Interviewer: How does a small antibody domain hold a surface that is greasy in one spot and charged in the next? That is the problem here. The target is a dinitrogenase iron-molybdenum cofactor biosynthesis domain-containing protein from Methanococcus maripaludis, and the binder is a nanobody. Residues are numbered sequentially along each chain, not by an antibody scheme.

Target sequence: MRIAIASEGKDSNSEISSAAARAPYFLIYEDNKLIEAMKNPFAIGGGGAGWSVAHIMAKNKVDLFIAGKIGENLESALKGKNITFKEESGKKVSDIFEKM
Starting nanobody: QVQLQESGGGLVQAGGSLRLSCAGSGRSFVIIRMAWFRQAPGKEREFVSSINLFFGRTVYRDSVKGRFTIARDNAANAVYLQMNSLKPEDTAVYYCAARVLLETGLYWGQGTQVTVSS

The two are predicted to dock like this:
């Protein structure tokens, strides 16, 4: 099972991003291990980021997408790809893995 | 819909060793922490040990520190409890428990009996 987390930075001490499809990074975890800190090519630009991000998540075989907020366009695109999603605002990545 | 299966329990003489295993199965879940609890007849269930599967941090009940070691196998969704220098007071049913990402509460296995004879 692969998890992608929208993140403000490259590691688990980073805040979970509420920018979602425009987050600076996506942290991809598999087998409880960070396998990639992906720089988001869609963080800046015009419309359509939600569909583009959902496409990249599907290409990376992501099963669960987590962000601080997930807008209607990204939500619809994730649903269309059968990707589960959850909102977790006001937290660091390490918090949802219960580091403490 | 996480299912936990314990194994490795049995009868052992005092001073002996056993290795318990717990494997998680099911779909669409991420286990973040696994733990062992135990319950002796007529006593309440008590914490034994836990391990965080992301960070590897371990916690032990004081009475088992130095004798028991918890270890993880993240690819197998499994944990192991190596129990050395066993004492009769370690006799109990041992339960595996799992904390799942973004869920409240714990999932429990059915338990495995450990009996330490004097």
């Amino acid at each position: 099972m692969r998890i992608a987390i929208a993140s403000e930075g490259k590691d688990s001490n980073s805040e979970i991003s509420s920018a979602a499809a425009r987050a600076p990074y996506f942290l991809i975890y598999e087998d409880n291990k960070l396998i990639e800190a992906m720089k988001n090519p869609f963080a800046i630009g015009g419309g359509g980021a939600g569909w583009s991000v959902a496409h990249i998540m599907a290409k990376n075989k992501v099963d669960l997408f987590i962000a601080g907020k997930i807008g209607e366009n990204l939500e619809s695109a994730l649903k269309g790809k059968n990707i589960t999603f959850k909102e977790e605002s006001g937290k660091k990545v390490s918090d949802i893995f219960e580091k403490m | 819909q996480v299912q936990l299966q314990e194994s490795g329990g049995g009868l052992v003489q005092a001073g002996g060793s056993l290795r318990l295993s717990c494997a998680g199965s099911g779909r669409s879940f991420v286990i973040i922490r696994m733990a062992w609890f135990r319950q002796a007849p007529g006593k309440e269930r008590e914490f034994v040990s836990s391990i965080n599967l992301f960070f590897g941090r371990t916690v032990y009940r004081d009475s088992v520190k130095g004798r028991f070691t918890i270890a993880r196998d993240n690819a197998a969704n499994a944990v192991y409890l190596q129990m050395n220098s066993l004492k009769p007071e370690d006799t109990a049913v041992y339960y595996c428990a799992a904390r799942v990402l973004l869920e409240t509460g714990l999932y429990w296995g059915q338990g495995t009996q450990v009996t330490v004879s004097s």

What does the site ask for?

Designer: Two things at once. The target offers hydrophobic and aromatic side chains, such as Ile3, Tyr29, Ile96 and Phe97, beside charged ones such as Glu88, Glu98, Lys86 and Lys99. In the starting model, the binder's Phe54 and Phe55, in the second binding loop (CDR2), cover Phe97, while its Arg99, in the third (CDR3), forms a salt bridge with the target's Glu98. Structures and outcomes alike are computed, not measured: every verdict on binding here is a prediction resting on a modelled interface.

Interviewer: Take the starting design as the parent. If we introduced serine 28 to lysine together with leucine 102 to tyrosine, should we expect the binder to improve?

Designer: Yes, improvement is expected, and this variant becomes the parent. Ser28, in the first binding loop (CDR1), has only slight contact with the target's Met1; Lys28 forms a salt bridge with Asp63. In CDR3, Leu102 rests on the target's Lys86, Glu88 and Ile96. Tyr102 gives up Ile96 but reaches Leu64 and Ile66, keeps Lys86 and Glu88, and adds a hydrogen bond to Glu88. Lysine's positive charge suits an aspartate, and tyrosine can be both greasy and polar, which probably helps. The two substitutions arrive together, so their shares can't be separated.

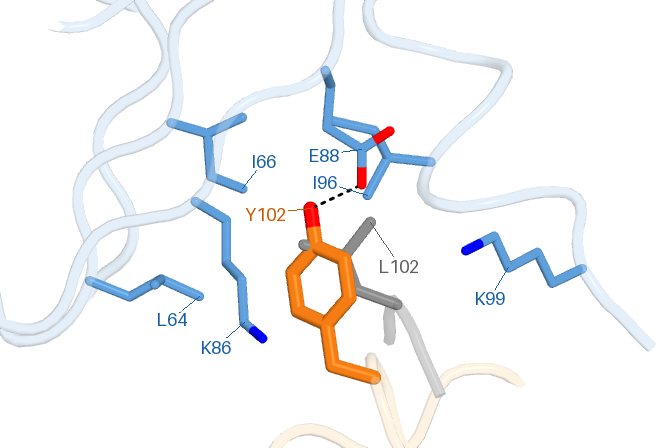
Leucine 102 to tyrosine, with the old side chain in gray, the new one in orange and target residues including Leu64, Ile66, Lys86 and Glu88 in blue. Here and below, any dashes link polar atoms that lie close in one sampled model; only those that persist from model to model count as bonds in the text.

Interviewer: Both changes carry forward, then. What is the expected affinity change for the phenylalanine 54 to valine variant?

Designer: A decrease, by prediction, so the parent stays. Phe54 sits in CDR2 against the target's Tyr29, Asn32 and Phe97. Val54 keeps Asn32 and Phe97 but loses Tyr29, and the binder's framework residue Asn74 also lets go of Asn32. The likely reason is size: valine is smaller and has no aromatic ring to offer Tyr29.

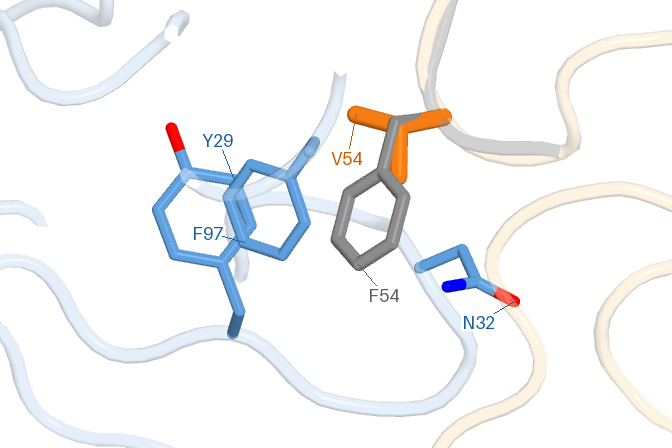
Phenylalanine 54 to valine, shown with the target's Tyr29, Asn32 and Phe97.

Interviewer: Can phenylalanine 54 to tyrosine be regarded as beneficial for engagement of the target? It keeps the ring.

Designer: No, it is predicted to be strongly detrimental, and the parent is unchanged. Yet Tyr54 still covers the target's Tyr29, Asn32 and Phe97, and even gains a hydrogen bond to Asn32. The contacts don't explain the loss. What they do show is that an extra hydrogen bond is no guarantee of a better prediction.

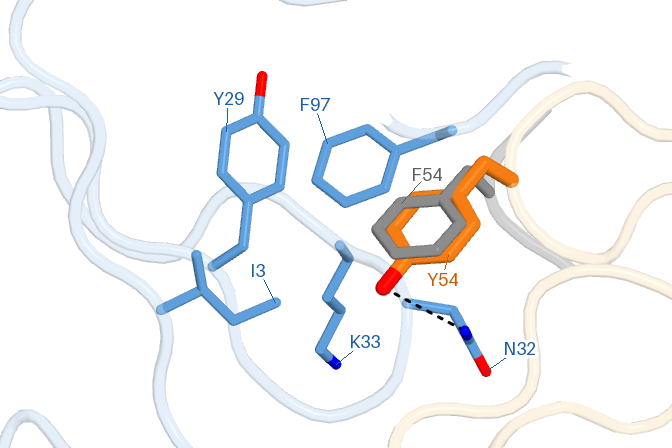
Phenylalanine 54 to tyrosine, shown with target residues including Tyr29, Asn32 and Phe97.

Interviewer: If we introduced phenylalanine 54 to lysine, should we expect the binder to improve?

Designer: No, expect a steep decline; the parent stands. The model can't place this variant reliably, so there are no new contacts to read. What is at stake is Phe54's cover over the target's Tyr29, Asn32 and Phe97. A charged, flexible chain is probably a poor substitute for an aromatic ring beside Tyr29 and Phe97.

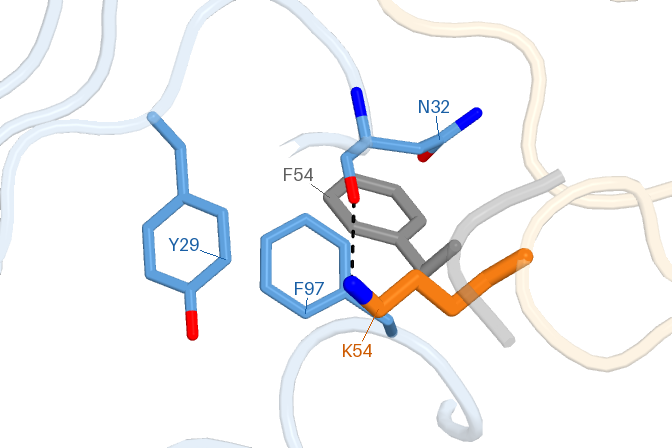
Phenylalanine 54 to lysine, shown with the target's Tyr29, Asn32 and Phe97.

Interviewer: What is the expected affinity change for a variant with phenylalanine 54 to valine and phenylalanine 55 to arginine?

Designer: A large decrease is predicted, and the parent holds. In that parent, Phe54 covers the target's Tyr29, Asn32 and Phe97, while Phe55 covers Ser94, Phe97 and Glu98. With both replaced, neither new side chain has a dependable placement. Valine 54 alone is predicted to do less damage on this same parent, so arginine 55 seems to add to the harm, perhaps by putting a charge where a greasy ring had been.

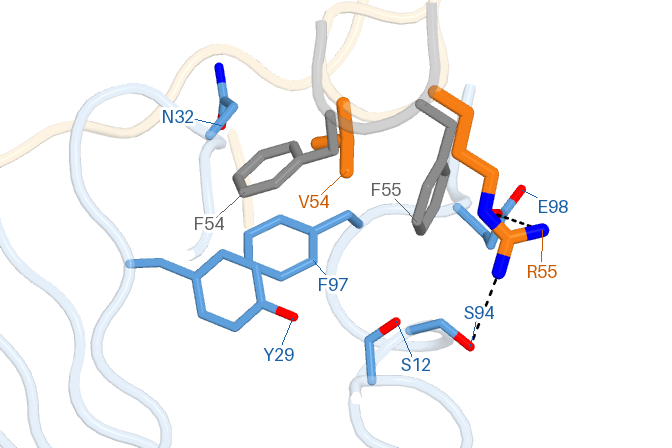
Phenylalanine 54 to valine with phenylalanine 55 to arginine, shown with target residues including Tyr29, Asn32, Phe97 and Glu98.

Interviewer: Can arginine 57 to tyrosine be regarded as beneficial for engagement of the target?

Designer: Yes, it is predicted to be beneficial, and it joins lysine 28 and tyrosine 102 in a new parent. Arg57, in CDR2, forms a salt bridge with the target's Glu98. Tyr57 gives that up and lies against Lys99 instead. The binder's Arg33 now makes a salt bridge with Glu98, alongside Arg99, and Phe55 shifts from Glu98 to Lys99. Perhaps Glu98 is well enough served without a third arginine, which leaves position 57 free to use an aromatic ring on its neighbour.

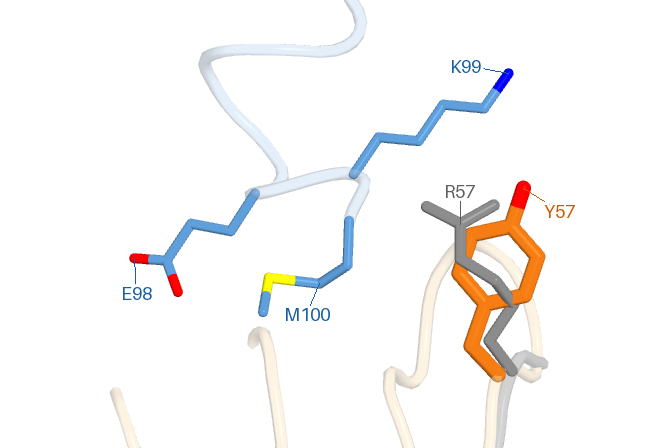
Arginine 57 to tyrosine, shown with the target's Glu98, Lys99 and Met100.

Interviewer: On this new parent, if we introduced phenylalanine 54 to valine once more, should we expect the binder to improve?

Designer: No, expect a decline, and a larger one than on the earlier parent. The parent keeps its phenylalanine. Val54 again holds the target's Asn32 and Phe97 and loses Tyr29. The neighbouring Phe55 picks up Ser12, which evidently doesn't compensate in the prediction. The smaller, non-aromatic side chain remains the likeliest cause.

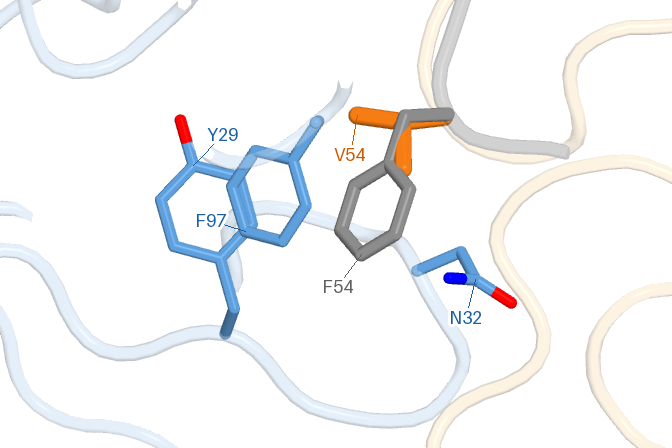
Phenylalanine 54 to valine on the newer parent, shown with the target's Tyr29, Asn32 and Phe97.

Interviewer: What is the expected affinity change for the phenylalanine 55 to tyrosine variant?

Designer: A large decrease, by prediction, so the parent stays. Tyr55 keeps Phe55's contacts with the target's Ser94, Phe97 and Lys99, and adds a hydrogen bond to the backbone of Ser94. Elsewhere, though, the binder's Arg33 loses its salt bridge with Glu98. Losing that pairing of opposite charges probably costs more than the new hydrogen bond returns.

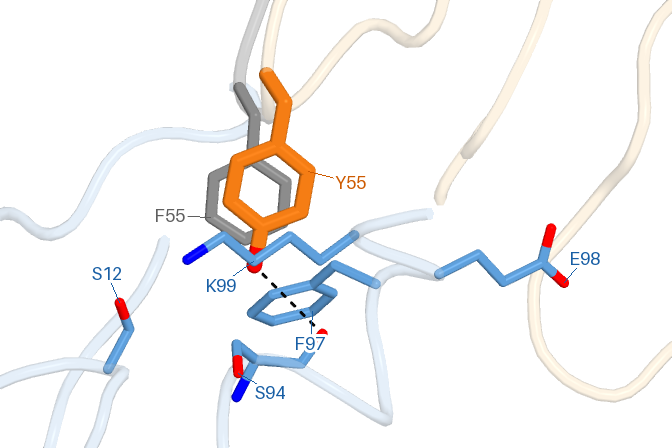
Phenylalanine 55 to tyrosine, shown with target residues including Ser94, Phe97, Glu98 and Lys99.

Interviewer: Can isoleucine 31 to aspartate be regarded as beneficial for engagement of the target?

Designer: No, it is predicted to be severely detrimental, and the parent is kept. Ile31 is in CDR1, where its backbone hydrogen-bonds to the target's Asn32. With Asp31 in the binder, the model offers no trustworthy placement. One plausible reason is charge: the target has an aspartate of its own, Asp31, right next to Asn32, and like charges repel.

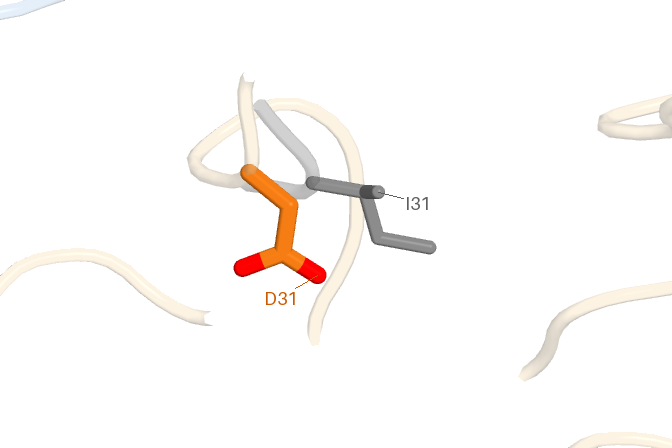
Isoleucine 31 to aspartate, with the variant laid onto the earlier design's pose and no target residue close enough to be drawn.

Interviewer: If we introduced arginine 99 to serine, should we expect the binder to improve?

Designer: No, expect a sharp decline; the parent is unchanged. Arg99's salt bridge with the target's Glu98 disappears, and Ser99 has only slight contact with Met100. The binder's Arg33 also drops its salt bridge with Glu98 and moves onto Met100. Serine is short and uncharged, so it can't replace arginine's ionic hold, which is the probable cause.

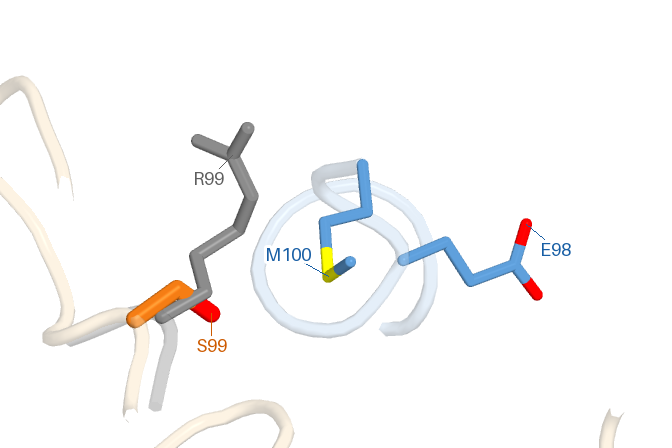
Arginine 99 to serine, shown with the target's Glu98 and Met100.

Interviewer: What is the expected affinity change for a variant with leucine 53 to phenylalanine and phenylalanine 54 to methionine?

Designer: A decrease is predicted, so neither substitution is carried forward. Leu53 rests on the target's Asn32, whereas Phe53 hardly meets it. Met54 keeps all three of Phe54's partners, Tyr29, Asn32 and Phe97. The binder's Asn74 loses its contact with Asn32. Weaker cover over Asn32 may contribute, but the pair can't be split into separate effects.

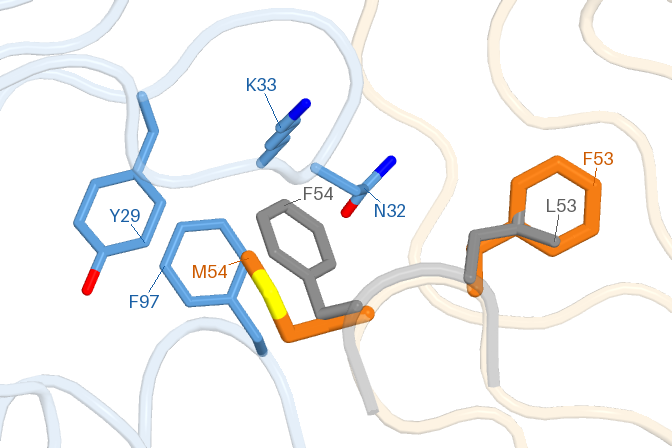
Leucine 53 to phenylalanine with phenylalanine 54 to methionine, shown with target residues including Tyr29, Asn32 and Phe97.

Interviewer: Can isoleucine 32 to tryptophan be regarded as beneficial for engagement of the target?

Designer: No, it is predicted to be highly detrimental, and the parent remains. Ile32, in CDR1, lies against the target's Phe97 and Glu98. Trp32 leaves both for Lys99. Around it, the binder's Phe55 and Tyr57 lose Lys99, and Arg33 loses its salt bridge with Glu98. Tryptophan is much bulkier than isoleucine, and it probably disturbs its neighbours more than it contributes.

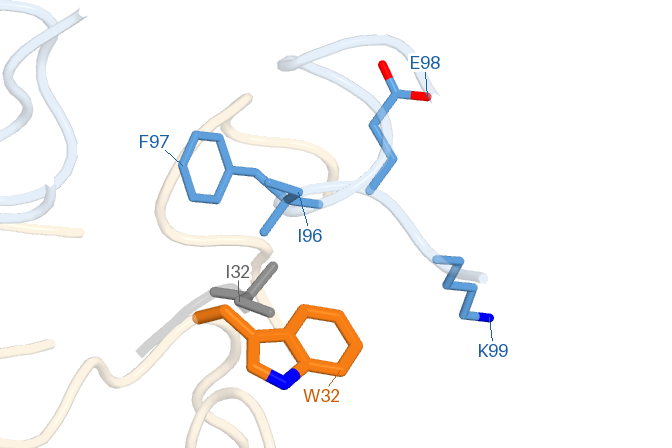
Isoleucine 32 to tryptophan, shown with the target's Ile96, Phe97, Glu98 and Lys99.

Interviewer: If we introduced isoleucine 31 to threonine and leucine 53 to phenylalanine together, should we expect the binder to improve?

Designer: No, expect no meaningful change, so the parent keeps isoleucine and leucine. Thr31 preserves the backbone hydrogen bond to the target's Asn32, and Phe53 still rests on that residue. The binder's Lys28 adds contact with Met1, and Asn74 gains a hydrogen bond to Asn32, but neither registers as a predicted gain. The main contacts survive, which fits a neutral result.

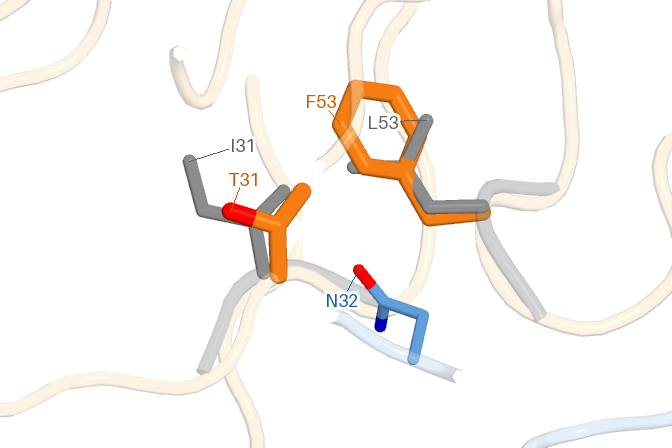
Isoleucine 31 to threonine with leucine 53 to phenylalanine, shown with the target's Asn32.

Interviewer: What is the expected affinity change for the asparagine 52 to threonine variant?

Designer: A large decrease, by prediction, and the parent stays. The side chain of Asn52, in CDR2, hydrogen-bonds to the target's backbone at Phe97 and Glu98. Thr52 makes neither bond and rests on Glu98 and Met100 instead. Ile32 loses Phe97, and Tyr57 loses Lys99. Threonine lacks asparagine's amide group, so the missing hydrogen bonds are the likely reason.

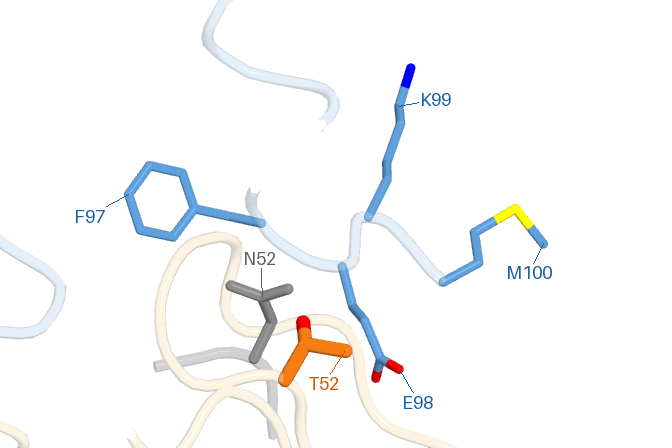
Asparagine 52 to threonine, shown with the target's Phe97, Glu98, Lys99 and Met100.

Interviewer: Can phenylalanine 29 to histidine, combined with asparagine 52 to threonine, be regarded as beneficial for engagement of the target?

Designer: No, the pair is predicted to be strongly detrimental, and the parent is retained. Position 29, in CDR1, has only marginal contact with the target's Met1 before and after. Thr52 again loses the backbone hydrogen bonds at Phe97 and Glu98, and the binder's Lys28 loses its salt bridge with Asp63. Threonine 52 alone already predicts a large loss, so histidine's own effect can't be read.

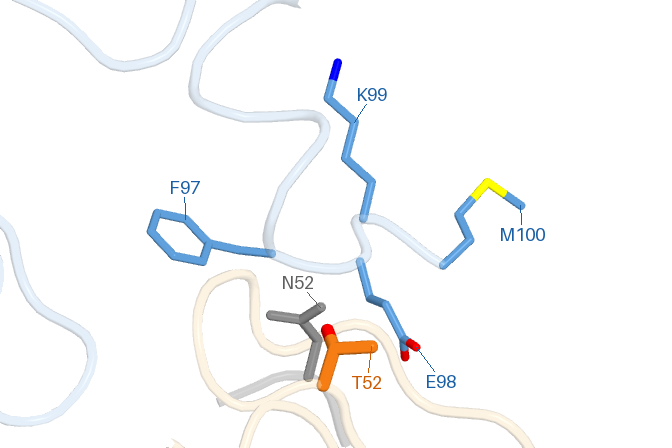
Phenylalanine 29 to histidine with asparagine 52 to threonine, the close-up showing position 52 with the target's Phe97, Glu98, Lys99 and Met100.

Interviewer: If we introduced phenylalanine 54 to isoleucine, should we expect the binder to improve?

Designer: No, expect a steep decline, and the parent stands. Ile54 keeps the target's Asn32 and Phe97 but loses Tyr29, just as valine does, while Phe55 again gains Ser12. Isoleucine is greasy but not aromatic, which may be why it falls short beside Tyr29.

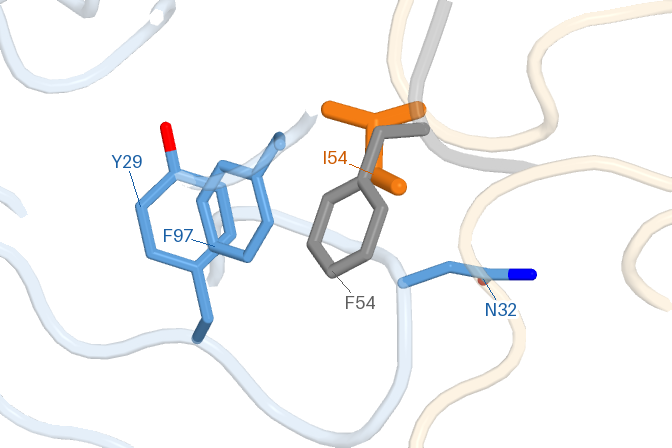
Phenylalanine 54 to isoleucine, shown with the target's Tyr29, Asn32 and Phe97.

Interviewer: Which design is the overall best?

Designer: The parent carrying lysine 28, tyrosine 57 and tyrosine 102, predicted to be far better than the starting nanobody.

Final design: QVQLQESGGGLVQAGGSLRLSCAGSGRKFVIIRMAWFRQAPGKEREFVSSINLFFGYTVYRDSVKGRFTIARDNAANAVYLQMNSLKPEDTAVYYCAARVLYETGLYWGQGTQVTVSS

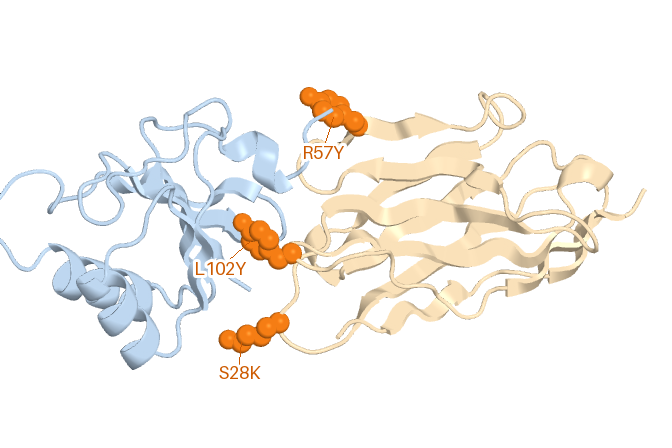
The whole final complex, with the target in pale blue, the binder in pale orange and the side chains that differ from the start as orange spheres.

Interviewer: So what does this target want from a binder?

Designer: The predictions favor an aromatic, purely greasy side chain at binder position 54, over the target's Tyr29, Asn32 and Phe97. Valine, isoleucine, tyrosine and lysine all fare worse there; methionine does too, though only tested alongside a change at 53. Tyrosine's failure warns that matching contacts isn't enough. Position 55 also favors phenylalanine over tyrosine, and arginine looks poor in combination.

Keep Asn52 for its hydrogen bonds to the target's backbone, and Arg99 for its charge against Glu98. Arg33 often loses its salt bridge with Glu98 in the failing variants, but it is never itself replaced, so its importance is only suggested. At 57, tyrosine against Lys99 is favored over another arginine.

Lysine 28, facing Asp63, and tyrosine 102, beside Leu64, Ile66 and Glu88, are favored as a pair, with their separate worth unknown. At 32, keep isoleucine and avoid tryptophan's bulk. At 31, avoid aspartate; threonine appears tolerable, though only seen with phenylalanine 53. Position 53 itself stays unsettled, since phenylalanine there is neutral in one pair and part of a worse result in another.